# Seminar: a minibinder against a VOC domain-containing protein

The target is a VOC domain-containing protein from Sphingobium.

Target sequence: MGRIDQIGIIVEDLDAGVQSWMTRLGIGPWTLFRNVTMRGQYRGADTLVTCDVAMGYQGETQVELMQITNDAPSPYRDASGALLTGMHHIAWVVDDLDAAVAGAQADGMTLAFMASSPGTRVAYLESEGQPGMMYEFIESPATRELMDSGIAATRTWDGTNPVTVIDMKAS

Starting binder, 65 residues: MSAREELEEILEEVKENYGDAGATYLRLRDDGTITVEFDDDDDIAASFIVLAYIIRALSAFFFLR

This is the structural model for those sequences.
């Protein structure tokens, strides 16, 4: 398994989270995707999760802030439905999601969530003994291109145009 | 040509080349937000191509920079 591609953080307010990470940690620019849907299965039951997502970069590592916008069952909420704010997952981009999941399951990990959104499939796994951490595999050529572009933009960022918004829902 | 006008031209090319393949709506709002909707009934591969092209165009245009 290569380097960690992404660190995922759950936030209550995405715009405030982006502003805080920019002002306190100097991370920018950000791409913000509004109205993302993830359709799939959480612990064996169908679910449709909606969220807003912001992506920024520290070196070659993507920082993903996620605001969950519905109350559907998901790895982003505990059993009572409360949001799991804070450090949530680490992730790798993979070429073959099914192979990555099968390998992790053979090594004793449990598949918690498998879902898709436009152009992307993801899987979240958990490990017994590390109940506060999720491990994500991401299958998407668009994500690799997005990461490459964001890494390059971060390297040369002059502080202007700090947030670009892509709204995945026509109004 | 302004940066906004160049971006609008890029988005028009995406719409012309890929509008029937996966993106139902692709627009640049006055506040700079890019709005996109993928047709649920269309080929996932086509939607994927449109998103990749948008990301590449944005990167070349440097408003992510």
């Amino acid at each position: 398994m290569g380097r960690i591609d992404q660190i995922g953080i759950i936030v209550e307010d995405l715009d405030a989270g982006v502003q805080s990470w920019m002002t306190r940690l100097g991370i920018g620019p950000w791409t913000l995707f509004r109205n993302v849907t993830m359709r799939g299965q959480y612990r064996g039951a169908d679910t449709l999760v909606t969220c807003d997502v912001a992506m920024g970069y520290q070196g070659e590592t993507q920082v993903e802030l996620m605001q969950i916008t519905n109350d559907a069952p998901s790895p982003y909420r505990d059993a009572s439905g409360a949001l799991l704010t804070g450090m949530h997952h680490i992730a790798w981009v993979v070429d073959d999601l099914d192979a990555a999941v099968a390998g992790a399951q053979a090594d004793g990990m449990t598949l918690a969530f498998m879902a898709s959104s436009p152009g992307t499939r993801v899987a979240y796994l958990e490990s017994e003994g590390q109940p506060g951490m999720m491990y994500e595999f991401i299958e998407s050529p668009a994500t690799r291109e997005l990461m490459d572009s964001g890494i390059a933009a971060t390297r040369t960022w002059d502080g202007t145009n700090p947030v670009t918004v892509i709204d995945m829902k026509a109004s | 040509m302004s940066a906004r006008e160049e971006l609008e031209e890029i988005l028009e090319e995406v719409k012309e080349n890929y509008g029937d393949a996966g993106a139902t709506y692709l627009r640049l709002r006055d506040d700079g937000t890019i709005t996109v909707e993928f047709d649920d009934d269309d080929d996932i591969a086509a939607s994927f191509i449109v998103l990749a092209y948008i990301i590449r165009a944005l990167s070349a245009f440097f408003f992510l920079r």

Everything said here about structure or binding comes from computation; none of it has been measured at the bench.

## Helix 2, from S149 to G119

We begin in the binder's helix 2 with the mutation S59T. It is predicted to be harmless: the mutant is about level with the starting design, which stays the running best. S59 rests against the target's S149, and T59 does the same. Threonine keeps serine's hydroxyl and adds only a methyl group, so a small effect is no surprise. Away from the mutation, the binder's E37 picks up a contact with the target's S171, with no clear gain to show for it.

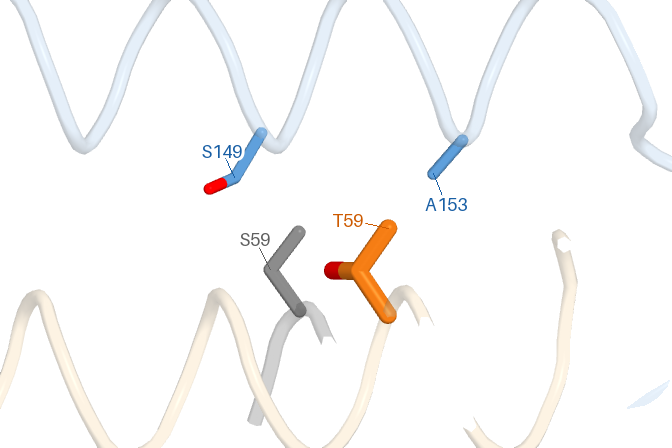
Close-up of S59T, with the old side chain in gray, the new one in orange and the target's S149 and A153 in blue. These views use one predicted model apiece and draw its polar contacts as dashes; a bond that most other predictions lack is treated as absent in the text.

The next mutation, A52K, sits earlier in the same helix. It too is predicted to be harmless, and the running best is unchanged. A52 makes only slight contact with the target's E145, and so does K52. A lysine near a glutamate could in principle form a salt bridge, but none appears in the model. The binder does shift its position a little, bringing S47 and L51 against the target's P118 and L58 against I166. Those new contacts don't add up to a predicted improvement.

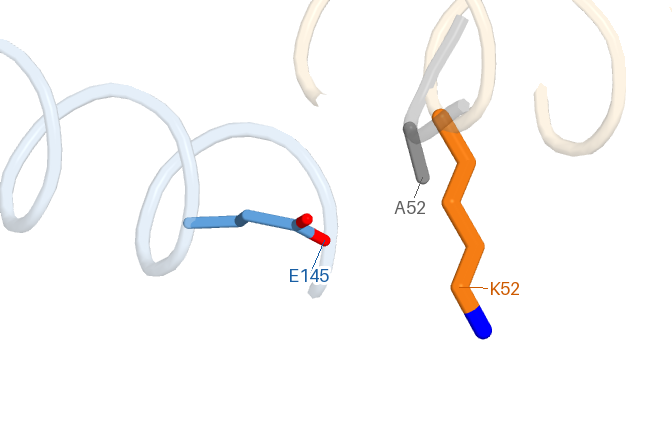
Close-up of A52K beside the target's E145.

Now F48V, near the start of helix 2. The modelled interface neither improves nor deteriorates noticeably, and F48 stays in the running best. The phenylalanine lies against the target's G119 and A142; the valine keeps G119 and loses A142. Valine is much smaller than phenylalanine, which probably accounts for the lost contact. The large ring, then, seems to contribute little that this design depends on.

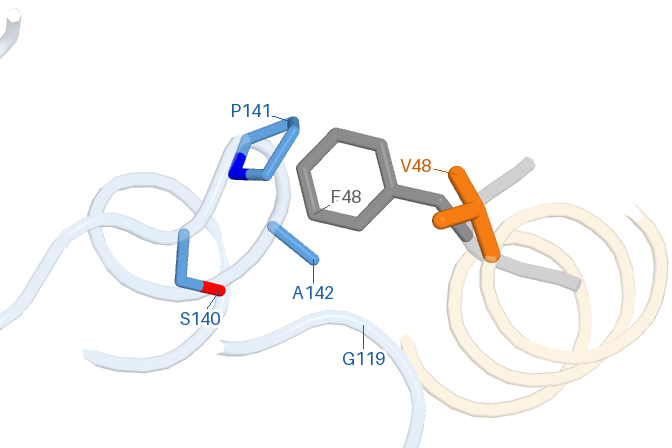
Close-up of F48V, with the target's G119, S140, P141 and A142.

## Strand 1, the chain end and the turn

In strand 1 of the binder we meet Y25H. This mutation is predicted to be harmless, and the running best keeps its tyrosine. Y25 has no steady contact with the target in the starting model, and the placement of H25 is too uncertain to interpret. A side chain with no firm partner probably has little to lose, even when one aromatic ring replaces another of different size and polarity.

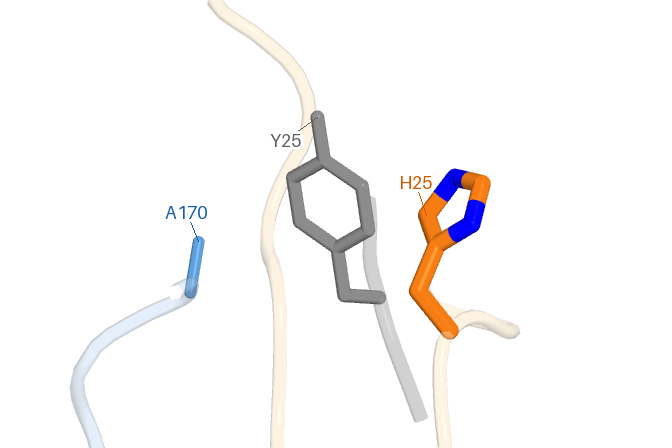
Close-up of Y25H near the target's A170.

At the binder's last residue, the mutation is R65F. This one is predicted to be harmful, so R65 stays. The arginine only grazes the target's T160, and the model doesn't place F65 reliably. The contacts therefore don't explain the result. One cautious inference is that a bulky, water-avoiding ring suits this chain end less well than a charged side chain.

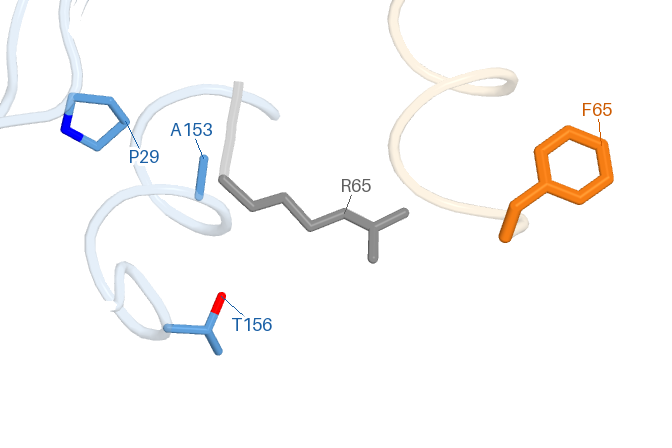
Close-up of R65F, the mutant laid onto the earlier design's pose, with the target's P29, A153 and T156.

The mutation G32M falls at the beginning of the binder's strand 2, just after D30 and D31. It is predicted to be harmless, and the running best is still the starting design. Glycine has no side chain, while methionine has a long, flexible one, yet both make only a passing contact with the target's V165. The extra bulk apparently finds no useful partner on the target, and does no obvious damage either.

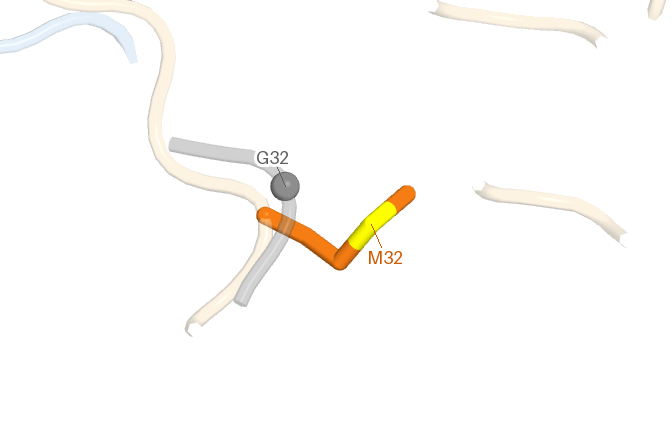
Close-up of G32M, with no target residue close enough to be drawn.

## Helix 2 again, at G119 and S149

We return to position 48 with F48G. This mutation is predicted to be helpful, and the mutant becomes the running best. G48 itself has only a light touch on the target's G119 and A142, less than F48 had. The new contacts come from a neighbor: the binder's I44 now rests against the target's G119, T120 and R121. Removing the bulky ring may make room for I44 to settle there. Valine at 48 removes only part of that bulk, and with it I44 gains no such contacts. Glycine usually makes a helix less stable, but any such cost seems to be outweighed here.

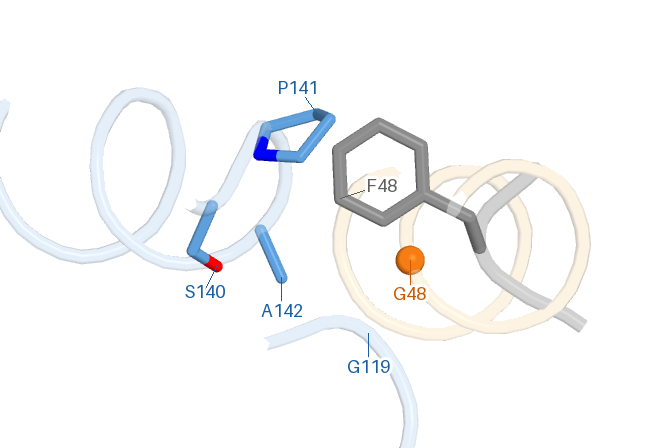
Close-up of F48G, with the target's G119, S140, P141 and A142.

With G48 in place, the next mutation is S59N. The modelled interface improves again, and N59 is carried forward. In the running best, S59 has only a weak contact with the target's S149. N59 sits firmly against S149 and forms a hydrogen bond with it. Asparagine's longer polar side chain probably reaches this polar partner better than serine does. Threonine, tried earlier at this position, showed contact but no hydrogen bond. Elsewhere, the binder's F63 gains a contact with the target's W157, which may also contribute.

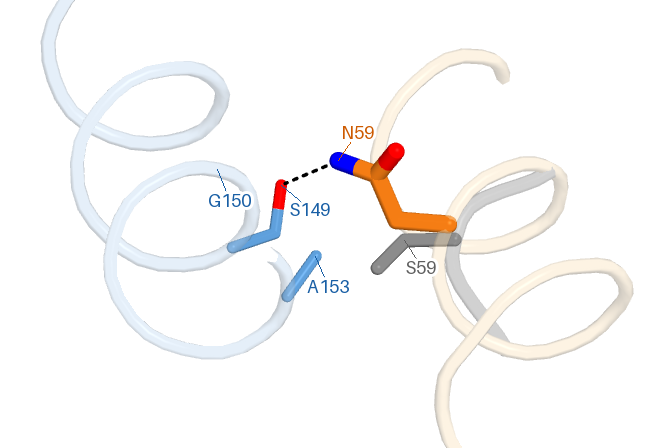
Close-up of S59N, with the target's S149, G150 and A153.

## The turn into strand 2, and the start of helix 2

Back at the turn, the mutation is G32E. It is predicted to be harmful, and G32 remains. Like the glycine, E32 only brushes the target's V165, so the local contact hardly changes. Farther away, the binder's L64 loses its contact with the target's A152. A plausible cause is charge: glutamate adds a third negative side chain beside the binder's own D30 and D31. The contacts alone can't confirm that.

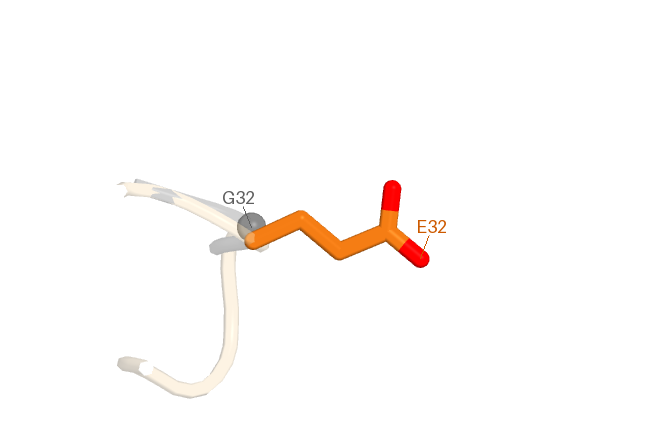
Close-up of G32E, with no target residue close enough to be drawn.

At the start of helix 2 comes S47K. This mutant is predicted to bind about as well as the running best, which keeps its serine. S47 lightly meets the target's G119, whereas K47 lies against P118. Proline offers lysine's charge no partner, so the longer side chain perhaps gains surface contact and little else.

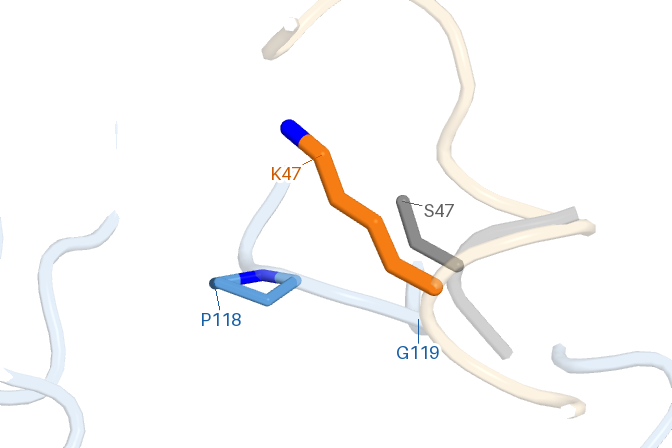
Close-up of S47K, with the target's P118 and G119.

## Strand 2 beside V165, and the middle of helix 2

The mutation I34R lies within the binder's strand 2. It is predicted to be severely harmful, and I34 stays. In the running best, the backbone of I34 forms hydrogen bonds with the backbone of the target's V165 and D167, pairing the two strands. With R34, the model no longer gives a placement we can trust. Any amino acid has the backbone for such bonds except proline, so the trouble probably lies in the side chain: a long, charged group replaces a compact, water-avoiding one.

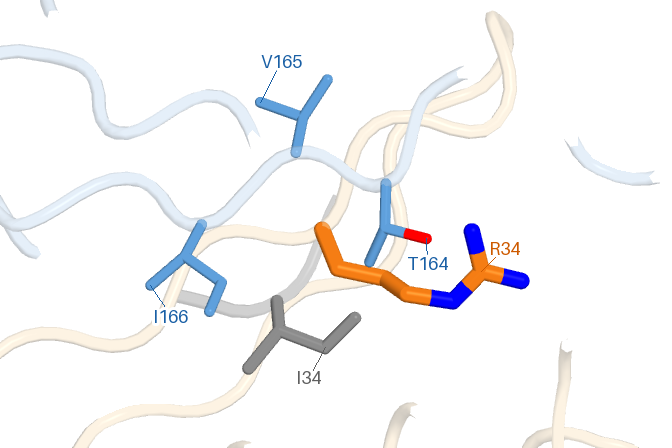
Close-up of I34R, the mutant laid onto the earlier design's pose, with the target's T164, V165 and I166.

In helix 2 we come to N59L. The mutation is predicted to be harmful, so the running best holds on to N59. L59 still rests against the target's S149, but the hydrogen bond is gone. Leucine can't form one through its side chain, and that is the likeliest reason for the decline. Contact alone doesn't seem to be enough here.

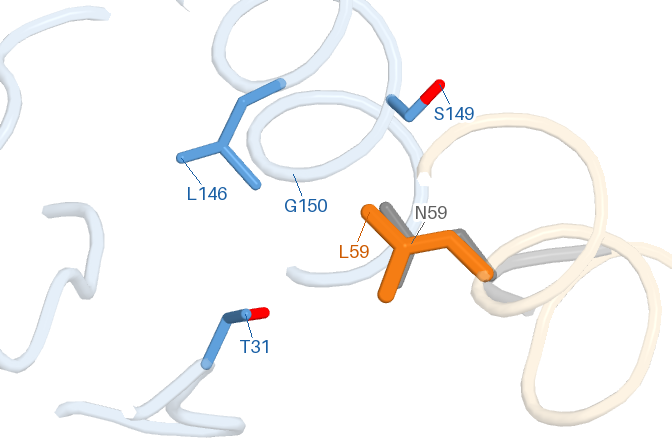
Close-up of N59L, with the target's T31, L146, S149 and G150.

One turn earlier in the helix sits I55V. It is predicted to be harmless, with no change to the running best. Both I55 and V55 nestle against the target's F33 and L146. The two side chains are alike in shape and in their dislike of water, and valine is only slightly smaller, so the patch seems to accept either.

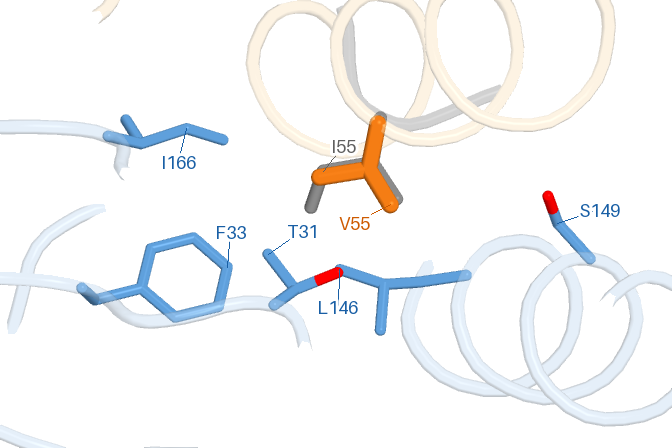
Close-up of I55V, with the target's T31, F33, L146, S149 and I166.

## P118 and G119, then strand 2 once more

Position 47 comes up again with S47N. This mutation is predicted to be helpful, and N47 joins G48 and N59 in the running best. Its own contacts are slight: S47 touches the target's G119, and N47 touches P118 as well. The binder's I44 also gains a contact with the target's S116. Perhaps a modest polar side chain lets this end of the helix settle better than lysine does, but such light contacts explain the gain only in part.

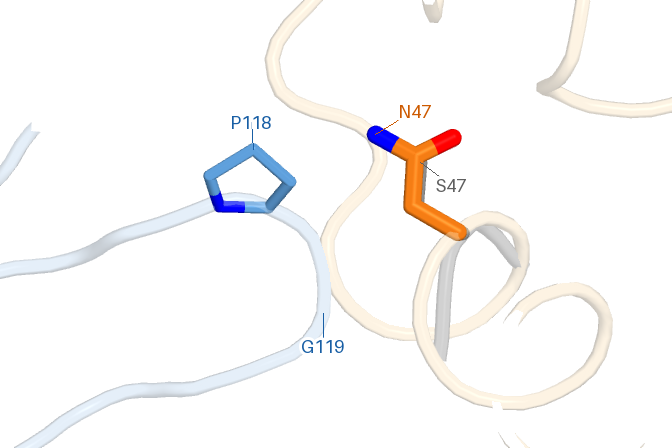
Close-up of S47N, with the target's P118 and G119.

At the turn once more, the mutation is G32L. The modelled interface deteriorates, and G32 is kept. L32 itself has no more than a faint contact with the target's V165, as before. The differences are elsewhere. I55 gains I166 and N59 gains A153, while I44 loses S116, L58 loses I166 and N59 loses its close contact with S149. Leucine's bulk may disturb how the binder sits, although methionine, tried on the starting design, was tolerated.

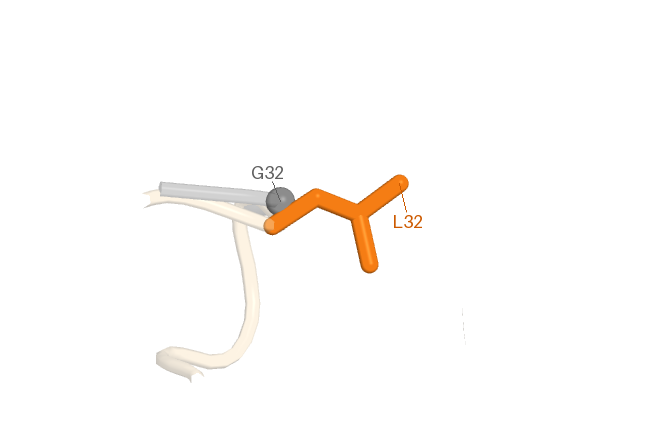
Close-up of G32L, with no target residue close enough to be drawn.

In strand 2, position 34 returns with I34V. It is predicted to be helpful, and V34 enters the running best. The backbone hydrogen bonds with the target's V165 and D167 remain. The binder's L58 gains a contact with T164, while I44 loses S116 and N59 loses its close contact with S149. That mixed exchange doesn't clearly explain the gain. Valine keeps the water-avoiding character that arginine lacks, and its slightly smaller size may simply fit better.

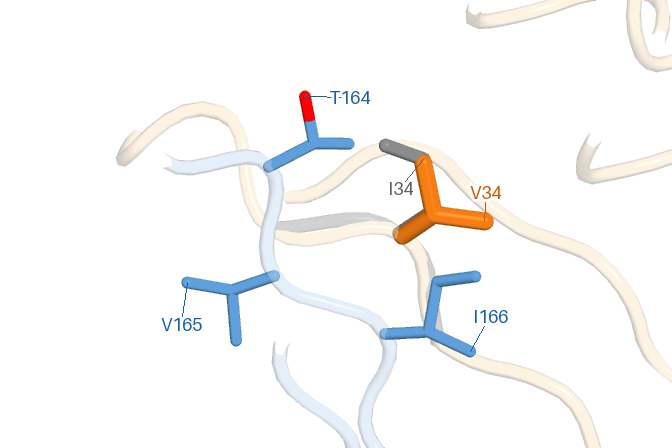
Close-up of I34V, with the target's T164, V165 and I166.

## L58 against T164 and I166

Helix 2 also gives us L58N. This mutation is predicted to be severely harmful, and L58 stays. The leucine rests against the target's T164 and I166. N58 forms a hydrogen bond with T164 but gives up that packing, and the binder's F63 also loses its contacts with P29 and N161. The likely reason is that a polar side chain can't replace leucine's water-avoiding surface. Asparagine is predicted to help at position 59 and to hurt right next door.

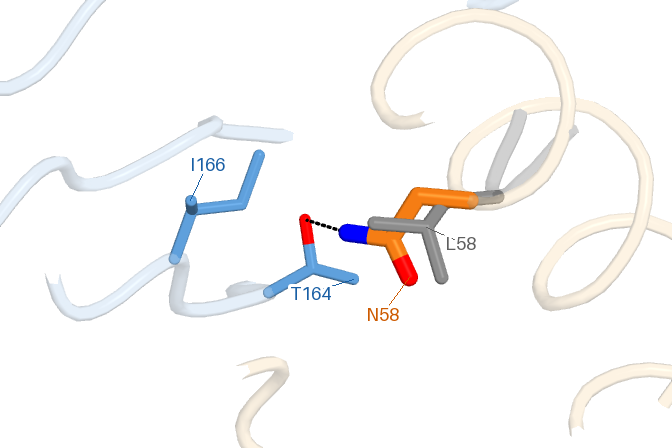
Close-up of L58N, with the target's T164 and I166.

The overall best is therefore the I34V mutant, which carries I34V + S47N + F48G + S59N. It is predicted to be far better than the starting design.

Best design: MSAREELEEILEEVKENYGDAGATYLRLRDDGTVTVEFDDDDDIAANGIVLAYIIRALNAFFFLR

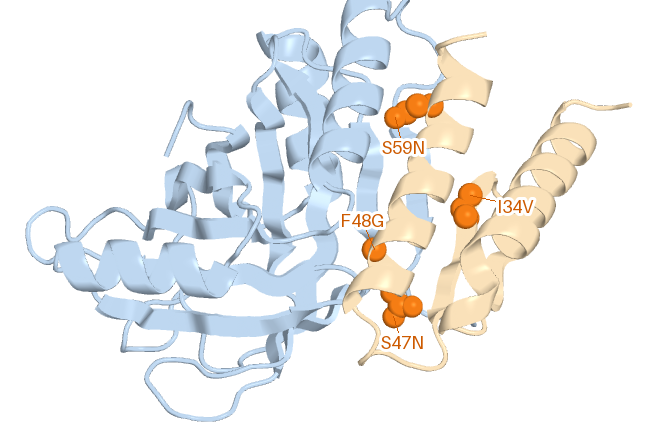
The whole complex, with the target in pale blue, the binder in pale orange and the side chains that differ from the start shown as orange spheres.

## What this target wants from a binder

The predictions favor a binder strand paired with the target's strand around V165 and D167. Position 34 should be compact and water-avoiding: valine is favored over isoleucine, and arginine is strongly disfavored. Nearby, R29 forms a salt bridge with D167, as R56 in helix 2 does with E145. Neither arginine was varied, so their importance is inferred from the model.

Helix 2 needs different chemistry at neighboring positions. L58 should stay water-avoiding against T164 and I166. Position 59 favors asparagine, which can hydrogen-bond to S149; threonine brings no gain over serine, and leucine is worse than asparagine. Position 55 accepts isoleucine or valine against F33 and L146. Close to G119, the predictions favor glycine at 48, with I44 filling the space, and asparagine at 47, though the reason for the latter is less clear.

At position 32, glycine is the safest choice. Glutamate and leucine are both predicted to hurt, while methionine looked harmless only on the starting design. Across the interface, the thing to avoid is a side chain whose character clashes with its surroundings: a charge at 34, a polar group at 58, or a purely water-avoiding one at 59.